Designing an antibody Fv against BtrV

This site on BtrV, a putative anti-sigma factor antagonist from Bordetella bronchiseptica, poses a mixed chemical problem. Its helices expose leucine, isoleucine and phenylalanine between acidic and basic side chains, so a binder has to cover a greasy patch while accommodating charges of both signs.

Target sequence: MKLTMDKIDGMLIACLQGVVNSANAEQLEAELAAQVDKGERRVVLDLGRLDYISSAGLRVVLLVAKQLRQVQGELVLCELKPHVREVFEISGFLSIFPVANSREAAAAAFKTALPR

Starting antibody: VH: EVQLLESGGGLVQPGGSLRLSCAASGFTFSEYYMSWVRQAPGKGLEWVSSIYRSRNNTYYADSVKGRFTISRDNSKNTLYLQMNSLRAEDTAVYYCARFATRNKQPPSQSYVWGQGTTVTVSS VL: QAVLTQPASLSASPGASASLTCTLRSGIDVDVNFIYWYQQKPGSPPQYLLRYISLFEKQQGSGVPSRFSGSKDASANAGILLISGLQSEDEADYYCMIFDNLAFVFGGGTKLTVL

Co-folded model of the target and the binder:
Amino acid sequence: MKLTMDKIDGMLIACLQGVVNSANAEQLEAELAAQVDKGERRVVLDLGRLDYISSAGLRVVLLVAKQLRQVQGELVLCELKPHVREVFEISGFLSIFPVANSREAAAAAFKTALPR
Amino acid sequence: EVQLLESGGGLVQPGGSLRLSCAASGFTFSEYYMSWVRQAPGKGLEWVSSIYRSRNNTYYADSVKGRFTISRDNSKNTLYLQMNSLRAEDTAVYYCARFATRNKQPPSQSYVWGQGTTVTVSS
Amino acid sequence: QAVLTQPASLSASPGASASLTCTLRSGIDVDVNFIYWYQQKPGSPPQYLLRYISLFEKQQGSGVPSRFSGSKDASANAGILLISGLQSEDEADYYCMIFDNLAFVFGGGTKLTVL
């Protein structure tokens, strides 16, 4: 699993690559939580290079989204591959998280969705 | 207004086959994954199978793997369950169900069940 | 070991409250799983009541009275269906459900009797 980050127009773009499973989920959580702790409030999780996500990985996405909501931020997902999207849909998580087709669409979602 | 109507149940001998159908209306059928759930007489609910929008994404309970095949025809808004090598323990009411929501949909129509169709496997 | 465990029966008086539990197997965490609840009356298909995930969202079915609510007991790794102000029409079978490992799983159901 590889996580790269970039900051564009006040948004943190986190690009997640490879496989997320129980062996690396805690590291992923720690890296994302640290960004929220440093003050990031508008986070885009780009899953376009994600090949697989386990239940442990889904837990991380949920916990990070919770952390963001507690500080009036928001997590937007984008670029979901069909098989990854299926996991999110069946598990019920697509009803919770904003999902965009692209990073640009995710930016538009922040303009319409952010409370403050 | 979301409606699911199962058909194709009946009496069949062990080792036989049946094909169940579920006619869907009141929603964009092709955009939802669909499920079959069964309930044996006097027993609880048991998930049987699910199919996602893509025909390639099918999932089965261990009790039916290799014997049952879920499929869909999006042009007819119809879900199917092909049941082969039927056993006495497959006797149940079979329900068609929609268990997924699309993003931010109202909860009122999110988890819909049909009326069920009865399958009896008996000599 | 069963994935979801529900008590087979529960009795309570009209006007009282009932807590119906759905205990998840070790290794499945109540805090990160939606717990779905269904009511079934004799001769009828199940009907959706609500779902609950402990950190974010509960979502209630159309026409479900507000006296039905979801919660959890994290120390027991259990989802809870709370029914306050019990009425005679609440007498039914209640099933919990989760999505785990690409499969849906139901609990064995609880028969609620209102006496």
């Amino acid at each position: 699993m590889k996580l790269t980050m970039d900051k564009i127009d006040g948004m943190l773009i986190a690009c997640l690559q490879g496989v997320v499973n129980s062996a690396n989920a805690e590291q992923l959580e720690a890296e994302l939580a640290a960004q929220v702790d440093k003050g990031e409030r508008r986070v885009v999780l780009d899953l376009g290079r994600l090949d697989y996500i386990s239940s442990a990985g889904l837990r991380v996405v949920l916990l990070v989204a919770k952390q963001l909501r507690q500080v009036q931020g928001e997590l937007v997902l984008c670029e979901l591959k069909p098989h990854v999207r299926e996991v999110f849909e069946i598990s019920g998580f697509l009803s919770i998280f904003p999902v965009a087709n692209s990073r640009e669409a995710a930016a538009a979602a922040f303009k319409t969705a952010l409370p403050r | 207004e979301v409606q699911l109507l199962e058909s194709g149940g009946g009496l069949v001998q062990p080792g036989g086959s049946l094909r169940l159908s579920c006619a869907a209306s009141g929603f964009t059928f092709s955009e939802y994954y669909m499920s079959w759930v069964r309930q044996a007489p006097g027993k609880g609910l048991e998930w049987v199978s699910s199919i996602y929008r893509s025909r390639n994404n099918t999932y089965y309970a261990d009790s039916v793997k290799g014997r049952f095949t879920i499929s869909r025809d999006n042009s007819k808004n119809t879900l199917y369950l092909q049941m082969n090598s039927l056993r006495a323990e497959d006797t149940a009411v079979y329900y068609c169900a929609r268990f997924a929501t699309r993003n931010k949909q109202p909860p009122s129509q999110s988890y819909v069940w049909g009326q069920g169709t009865t399958v009896t496997v008996s000599s | 070991q069963a994935v979801l465990t529900q008590p087979a029966s529960l009795s309570a008086s009209p006007g009282a409250s009932a807590s119906l539990t759905c205990t998840l197997r070790s290794g499945i965490d109540v805090d990160v799983n939606f717990i779905y609840w269904y009511q079934q009356k004799p001769g009828s298909p199940p009907q959706y009541l609500l779902r609950y995930i402990s950190l974010f969202e509960k979502q209630q079915g159309s026409g479900v009275p507000s006296r039905f609510s979801g919660s959890k007991d994290a120390s027991a790794n259990a989802g809870i269906l709370l029914i306050s102000g019990l009425q005679s029409e609440d007498e039914a079978d209640y099933y919990c459900m989760i999505f785990d490992n690409l499969a849906f799983v139901f609990g064995g159901g609880t028969k609620l009797t209102v006496l």

The structures are computed, and every effect on binding is a judgement drawn from the modelled interface, with nothing measured. Numbering runs sequentially along each chain. Antibody residues are marked heavy or light, and the rest are the target's. Each candidate is made from and compared with the template, the best design so far.

Candidate 1. Light valine 32, which rests against Arg59 and Leu62, goes to tryptophan. The substitution is predicted to impair binding severely. The new ring cannot be placed reliably, so it is only an inference that it is too bulky here. Valine stays.

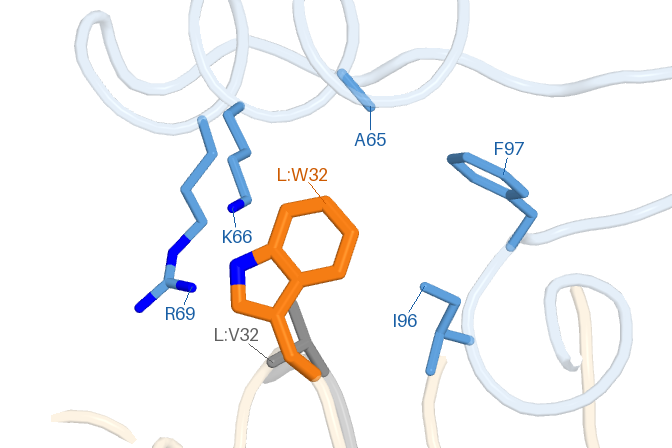
Light valine 32 to tryptophan near target Lys66, Arg69 and Ile96, with the old binder overlaid on the new pose, the old side chain gray, the new orange and the target blue. Each close-up shows one of several predicted models, with close polar atoms joined by dashes; only those that persist from model to model count as bonds in the text.

Candidate 2. Light phenylalanine 56 goes to serine and light phenylalanine 99 to isoleucine. The first ring touches Leu62, Lys66, Arg69 and Ile96, the second Ile90 and Ser91. With both substitutions, predicted affinity stays about where it was. The serine finds no stable partner, while the isoleucine keeps Ile90 and hydrogen bonds to Arg59 through its backbone. The antibody shifts, and new heavy-chain contacts with His83, Glu89 and Ile90 may offset the losses. Neither change is kept.

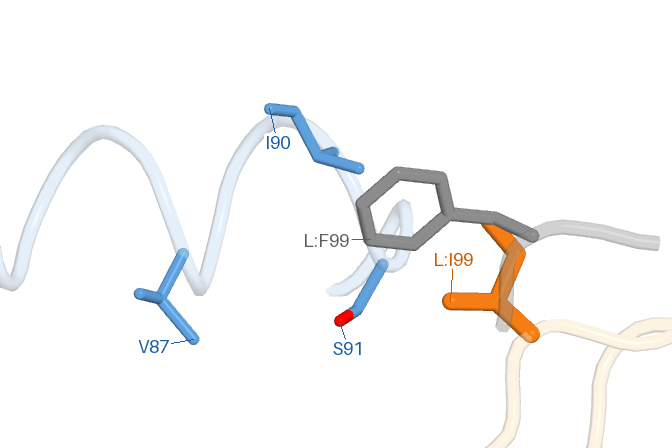
Light phenylalanine 99 to isoleucine, with target Val87, Ile90 and Ser91.

Candidate 3. Heavy asparagine 103, which grazes Leu94 and Ser95 from CDR-H3, goes to glycine. All told, this variant is predicted to bind more strongly, and it becomes the template. Glycine only brushes Glu89 and Leu94, while light Leu102 gains contact with target Tyr52. The local contacts explain little; perhaps glycine lets the loop bend more comfortably.

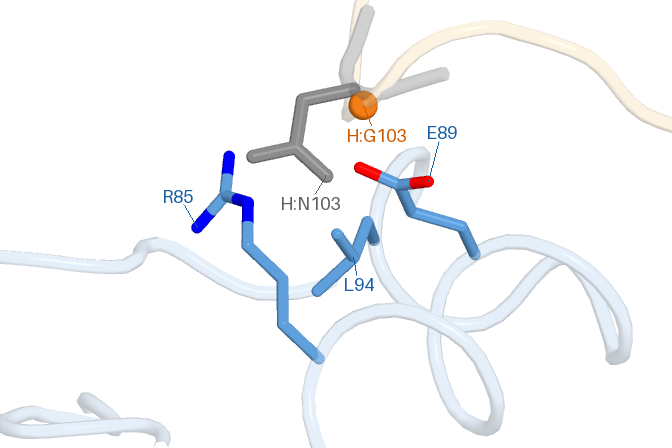
Heavy asparagine 103 to glycine near target Arg85, Glu89 and Leu94, with the old binder overlaid on the new pose.

Candidate 4. Light valine 32 goes to leucine and light asparagine 33 to aspartate. In this template the valine lies against Arg59, Leu62 and Leu63, and the asparagine scarcely reaches Arg59. In this variant the modelled interaction is strengthened, and both substitutions carry forward. Leucine keeps the same three partners, and aspartate forms a salt bridge with Arg59. Heavy Gly103 and Lys104 also gain hydrogen bonds to Glu89 and Phe97, respectively. Snugger packing and charge pairing could both contribute.

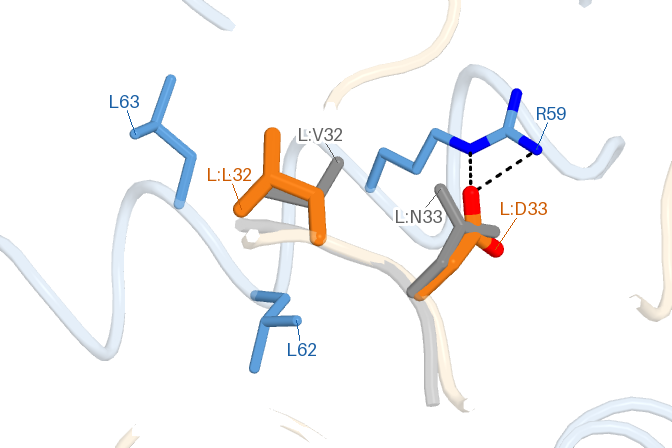
Light valine 32 to leucine and asparagine 33 to aspartate, with target Arg59, Leu62 and Leu63.

Candidate 5. Heavy arginine 102, salt-bridged to Glu89, goes to glycine. By the prediction, this probably impairs binding, so the template stands. Glycine hardly reaches Glu89, and heavy Arg53 loses contacts with Glu86. Heavy Tyr33 engages both glutamates, but apparently cannot make up the loss.

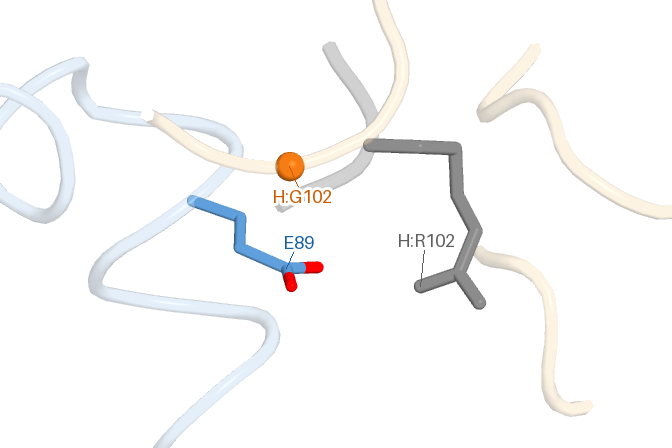
Heavy arginine 102 to glycine, beside target Glu89.

Candidate 6. Heavy arginine 102, the Glu89 partner, again goes to glycine, now with light asparagine 101 to aspartate. The asparagine's backbone hydrogen bonds to Ser55. With this pair, computed affinity is roughly unchanged, and neither is adopted. The aspartate keeps that bond and adds one to the backbone of Ser55. Since the glycine alone fares worse, the aspartate seems to compensate, plausibly through this extra bond.

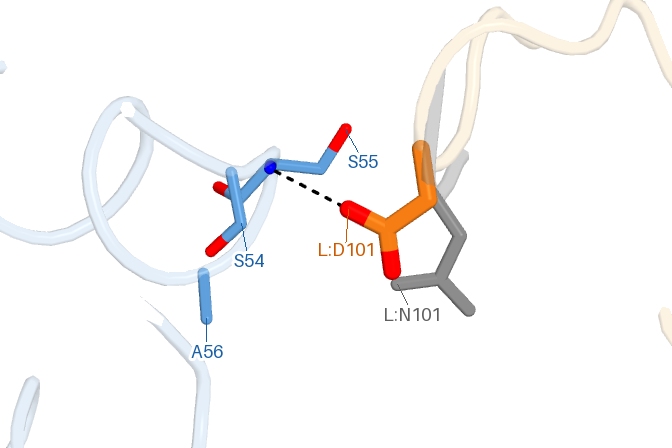
Light asparagine 101 to aspartate, with target Ser54, Ser55 and Ala56.

Candidate 7. Light phenylalanine 99, which covers Ile90 and Ser91 from CDR-L3, goes to leucine. Overall, the variant is expected to bind more weakly and is dropped. Leucine touches the same residues, but light Tyr36 loses its bond to the Ser91 backbone and light Leu102 leaves target Tyr52. The ring may help position its neighbours, a role that the shifted pose of candidate 2 could mask.

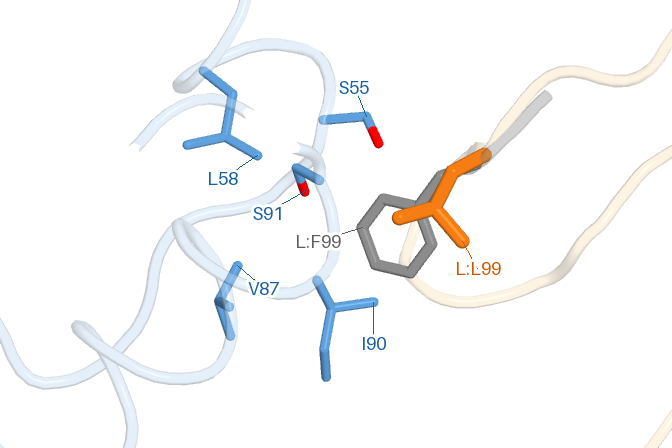
Light phenylalanine 99 to leucine, with target Leu58, Val87, Ile90 and Ser91.

Candidate 8. Light arginine 51, a framework residue hydrogen bonded to Ser95, goes to asparagine, and light phenylalanine 104, which contacts Ile90, goes to glutamate. Here the predicted interaction is greatly weakened, and both are discarded. Neither new residue holds a contact, and the antibody shifts. Putting a charge near hydrophobic Ile90 could be costly, but so could losing the Ser95 bond.

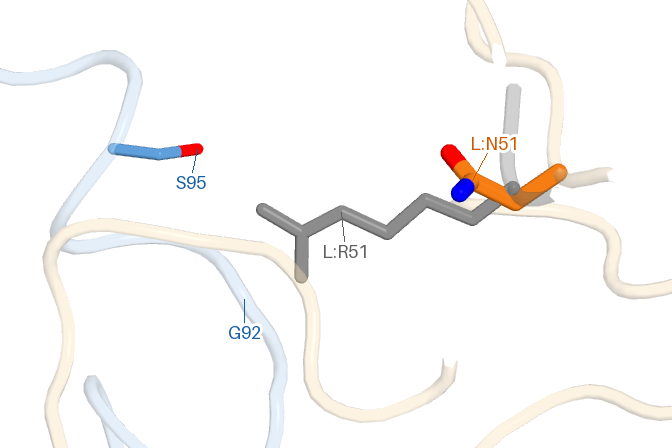
Light arginine 51 to asparagine, with target Gly92 and Ser95.

Candidate 9. Light phenylalanine 99 goes to valine and light phenylalanine 104 to tryptophan. Both original rings touch Ile90, and the first also touches Ser91. The pair probably makes little difference to modelled binding, so the template stands. Valine retains both partners, while tryptophan has no consistent one. New hydrogen bonds from heavy Tyr33 and heavy Tyr52 to Glu89 may balance the lost packing.

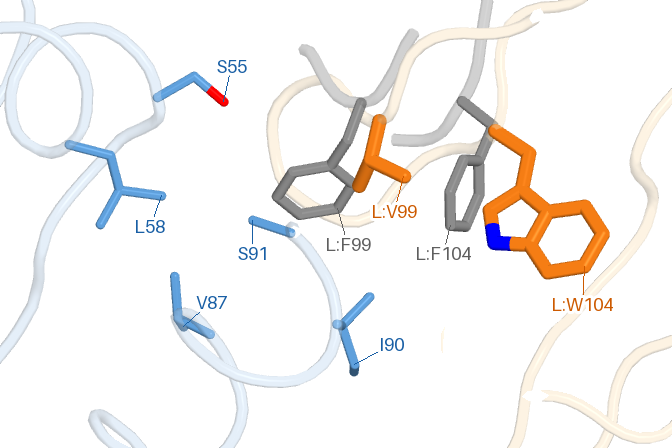
Light phenylalanine 99 to valine and phenylalanine 104 to tryptophan, with target Val87, Ile90 and Ser91.

Candidate 10. Heavy glycine 103 goes to alanine and heavy lysine 104 to arginine. The glycine backbone bonds to Glu89, while the lysine lies along Leu94 and Val99 and bonds to the Phe97 backbone. With these substitutions, predicted affinity falls, and the pair is set aside. Both new residues turn to Ser95, and light Glu57 loses its bond there. Alanine's more restricted backbone may redirect the loop, though its effect is not isolated.

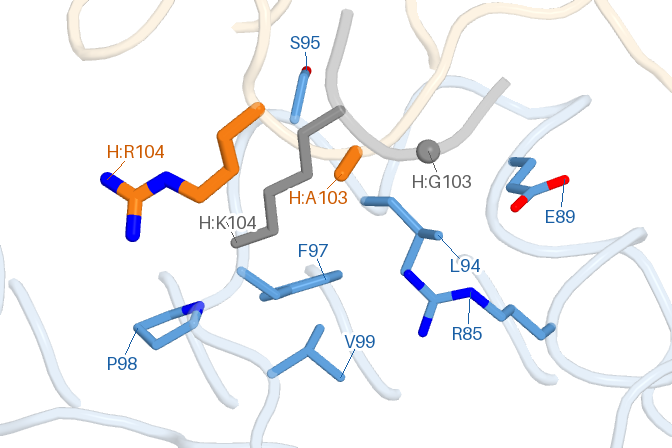
Heavy glycine 103 to alanine and lysine 104 to arginine, with target Glu89, Leu94, Ser95 and Phe97.

Candidate 11. Light phenylalanine 99, on Ile90 and Ser91, goes to isoleucine, and light aspartate 100, salt-bridged to Arg59, goes to leucine. All told, the variant is computed to bind more weakly and is not kept. Both replacements make only glancing contacts. Isoleucine is tolerated in candidate 2, which casts suspicion on the lost salt bridge, although the backgrounds differ.

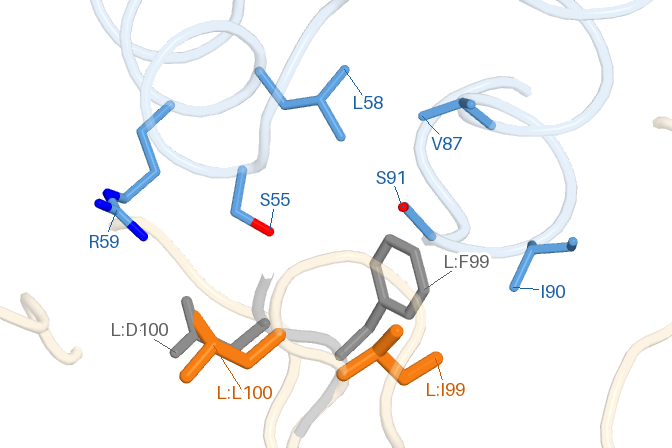
Light phenylalanine 99 to isoleucine and aspartate 100 to leucine, with target Ser55, Arg59, Ile90 and Ser91.

Candidate 12. Heavy lysine 104, which contacts Leu94, Phe97 and Val99, goes to arginine, and light isoleucine 53, against Leu62 and Phe93, goes to leucine. In this variant the predicted interaction is strengthened, making it the template. Arginine bonds to the backbones of both Leu94 and Phe97, and leucine sits on Leu62 and Ile96. These may outweigh lost light-chain contacts, including a salt bridge to Lys66. Arginine perhaps needs the neighbouring glycine absent from candidate 10, but neither substitution can be credited alone.

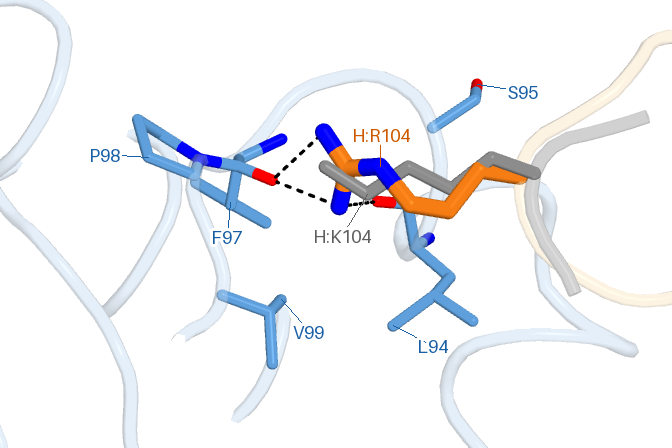
Heavy lysine 104 to arginine, with target Leu94, Phe97 and Val99.

Candidate 13. Heavy arginine 53, which forms salt bridges with Glu86 and Glu89 from CDR-H2, goes to lysine. This is predicted to make essentially no difference to binding, and arginine stays. Lysine still touches Glu86 but bridges only to Glu89. Heavy Arg102 regains its own Glu89 bridge, which may even things out.

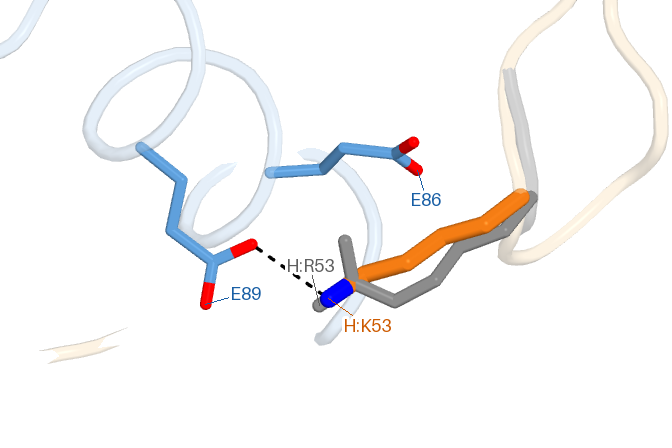
Heavy arginine 53 to lysine, with target Glu86 and Glu89.

Candidate 14. Heavy threonine 101 goes to valine and heavy arginine 102 to glycine. Both only skim Glu89 in this template. With the pair, expected affinity falls, so neither is retained. The replacements also skim Glu89, leaving the result unexplained locally. As in both earlier candidates with this glycine, heavy Arg53 loses contacts with Glu86, suggesting an indirect cost.

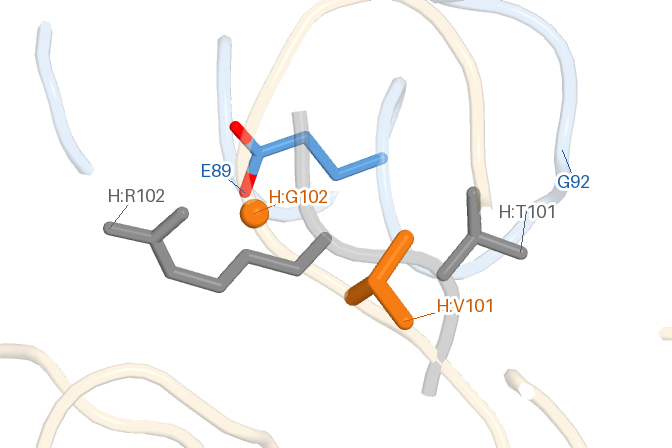
Heavy threonine 101 to valine and arginine 102 to glycine, with target Glu89 and Gly92.

The best design is candidate 12, predicted to bind far better than the start, with a confidently modelled interface. It carries heavy Gly103 and Arg104, and light Leu32, Asp33 and Leu53.

Final sequence: VH: EVQLLESGGGLVQPGGSLRLSCAASGFTFSEYYMSWVRQAPGKGLEWVSSIYRSRNNTYYADSVKGRFTISRDNSKNTLYLQMNSLRAEDTAVYYCARFATRGRQPPSQSYVWGQGTTVTVSS VL: QAVLTQPASLSASPGASASLTCTLRSGIDVDLDFIYWYQQKPGSPPQYLLRYLSLFEKQQGSGVPSRFSGSKDASANAGILLISGLQSEDEADYYCMIFDNLAFVFGGGTKLTVL

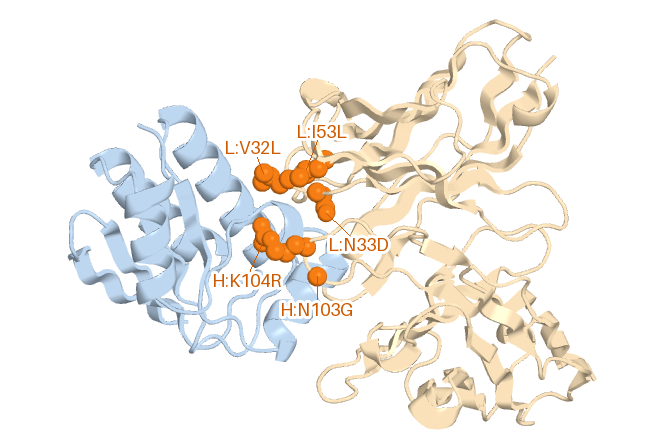
The final complex, with the target pale blue, the antibody pale orange and side chains that differ from the start as orange spheres.

The predictions favor hydrophobic cover in the middle of this site: light Phe99 and Phe104 over Ile90, light Phe34 on Phe93, and medium aliphatic side chains at light 32 and 53 around Leu62. At the edges they favor complementary charge, with light Asp33 and Asp100 facing Arg59, and arginine or lysine at heavy 53 facing Glu86 and Glu89. In CDR-H3 they favor keeping heavy Arg102, followed by a flexible glycine and a long hydrogen bond donor that reaches the target backbone. They argue against tryptophan at light 32 and leucine at light 99. Less certainly, because the evidence comes from paired substitutions, they also discourage putting an acid beside Ile90 or removing one beside Arg59.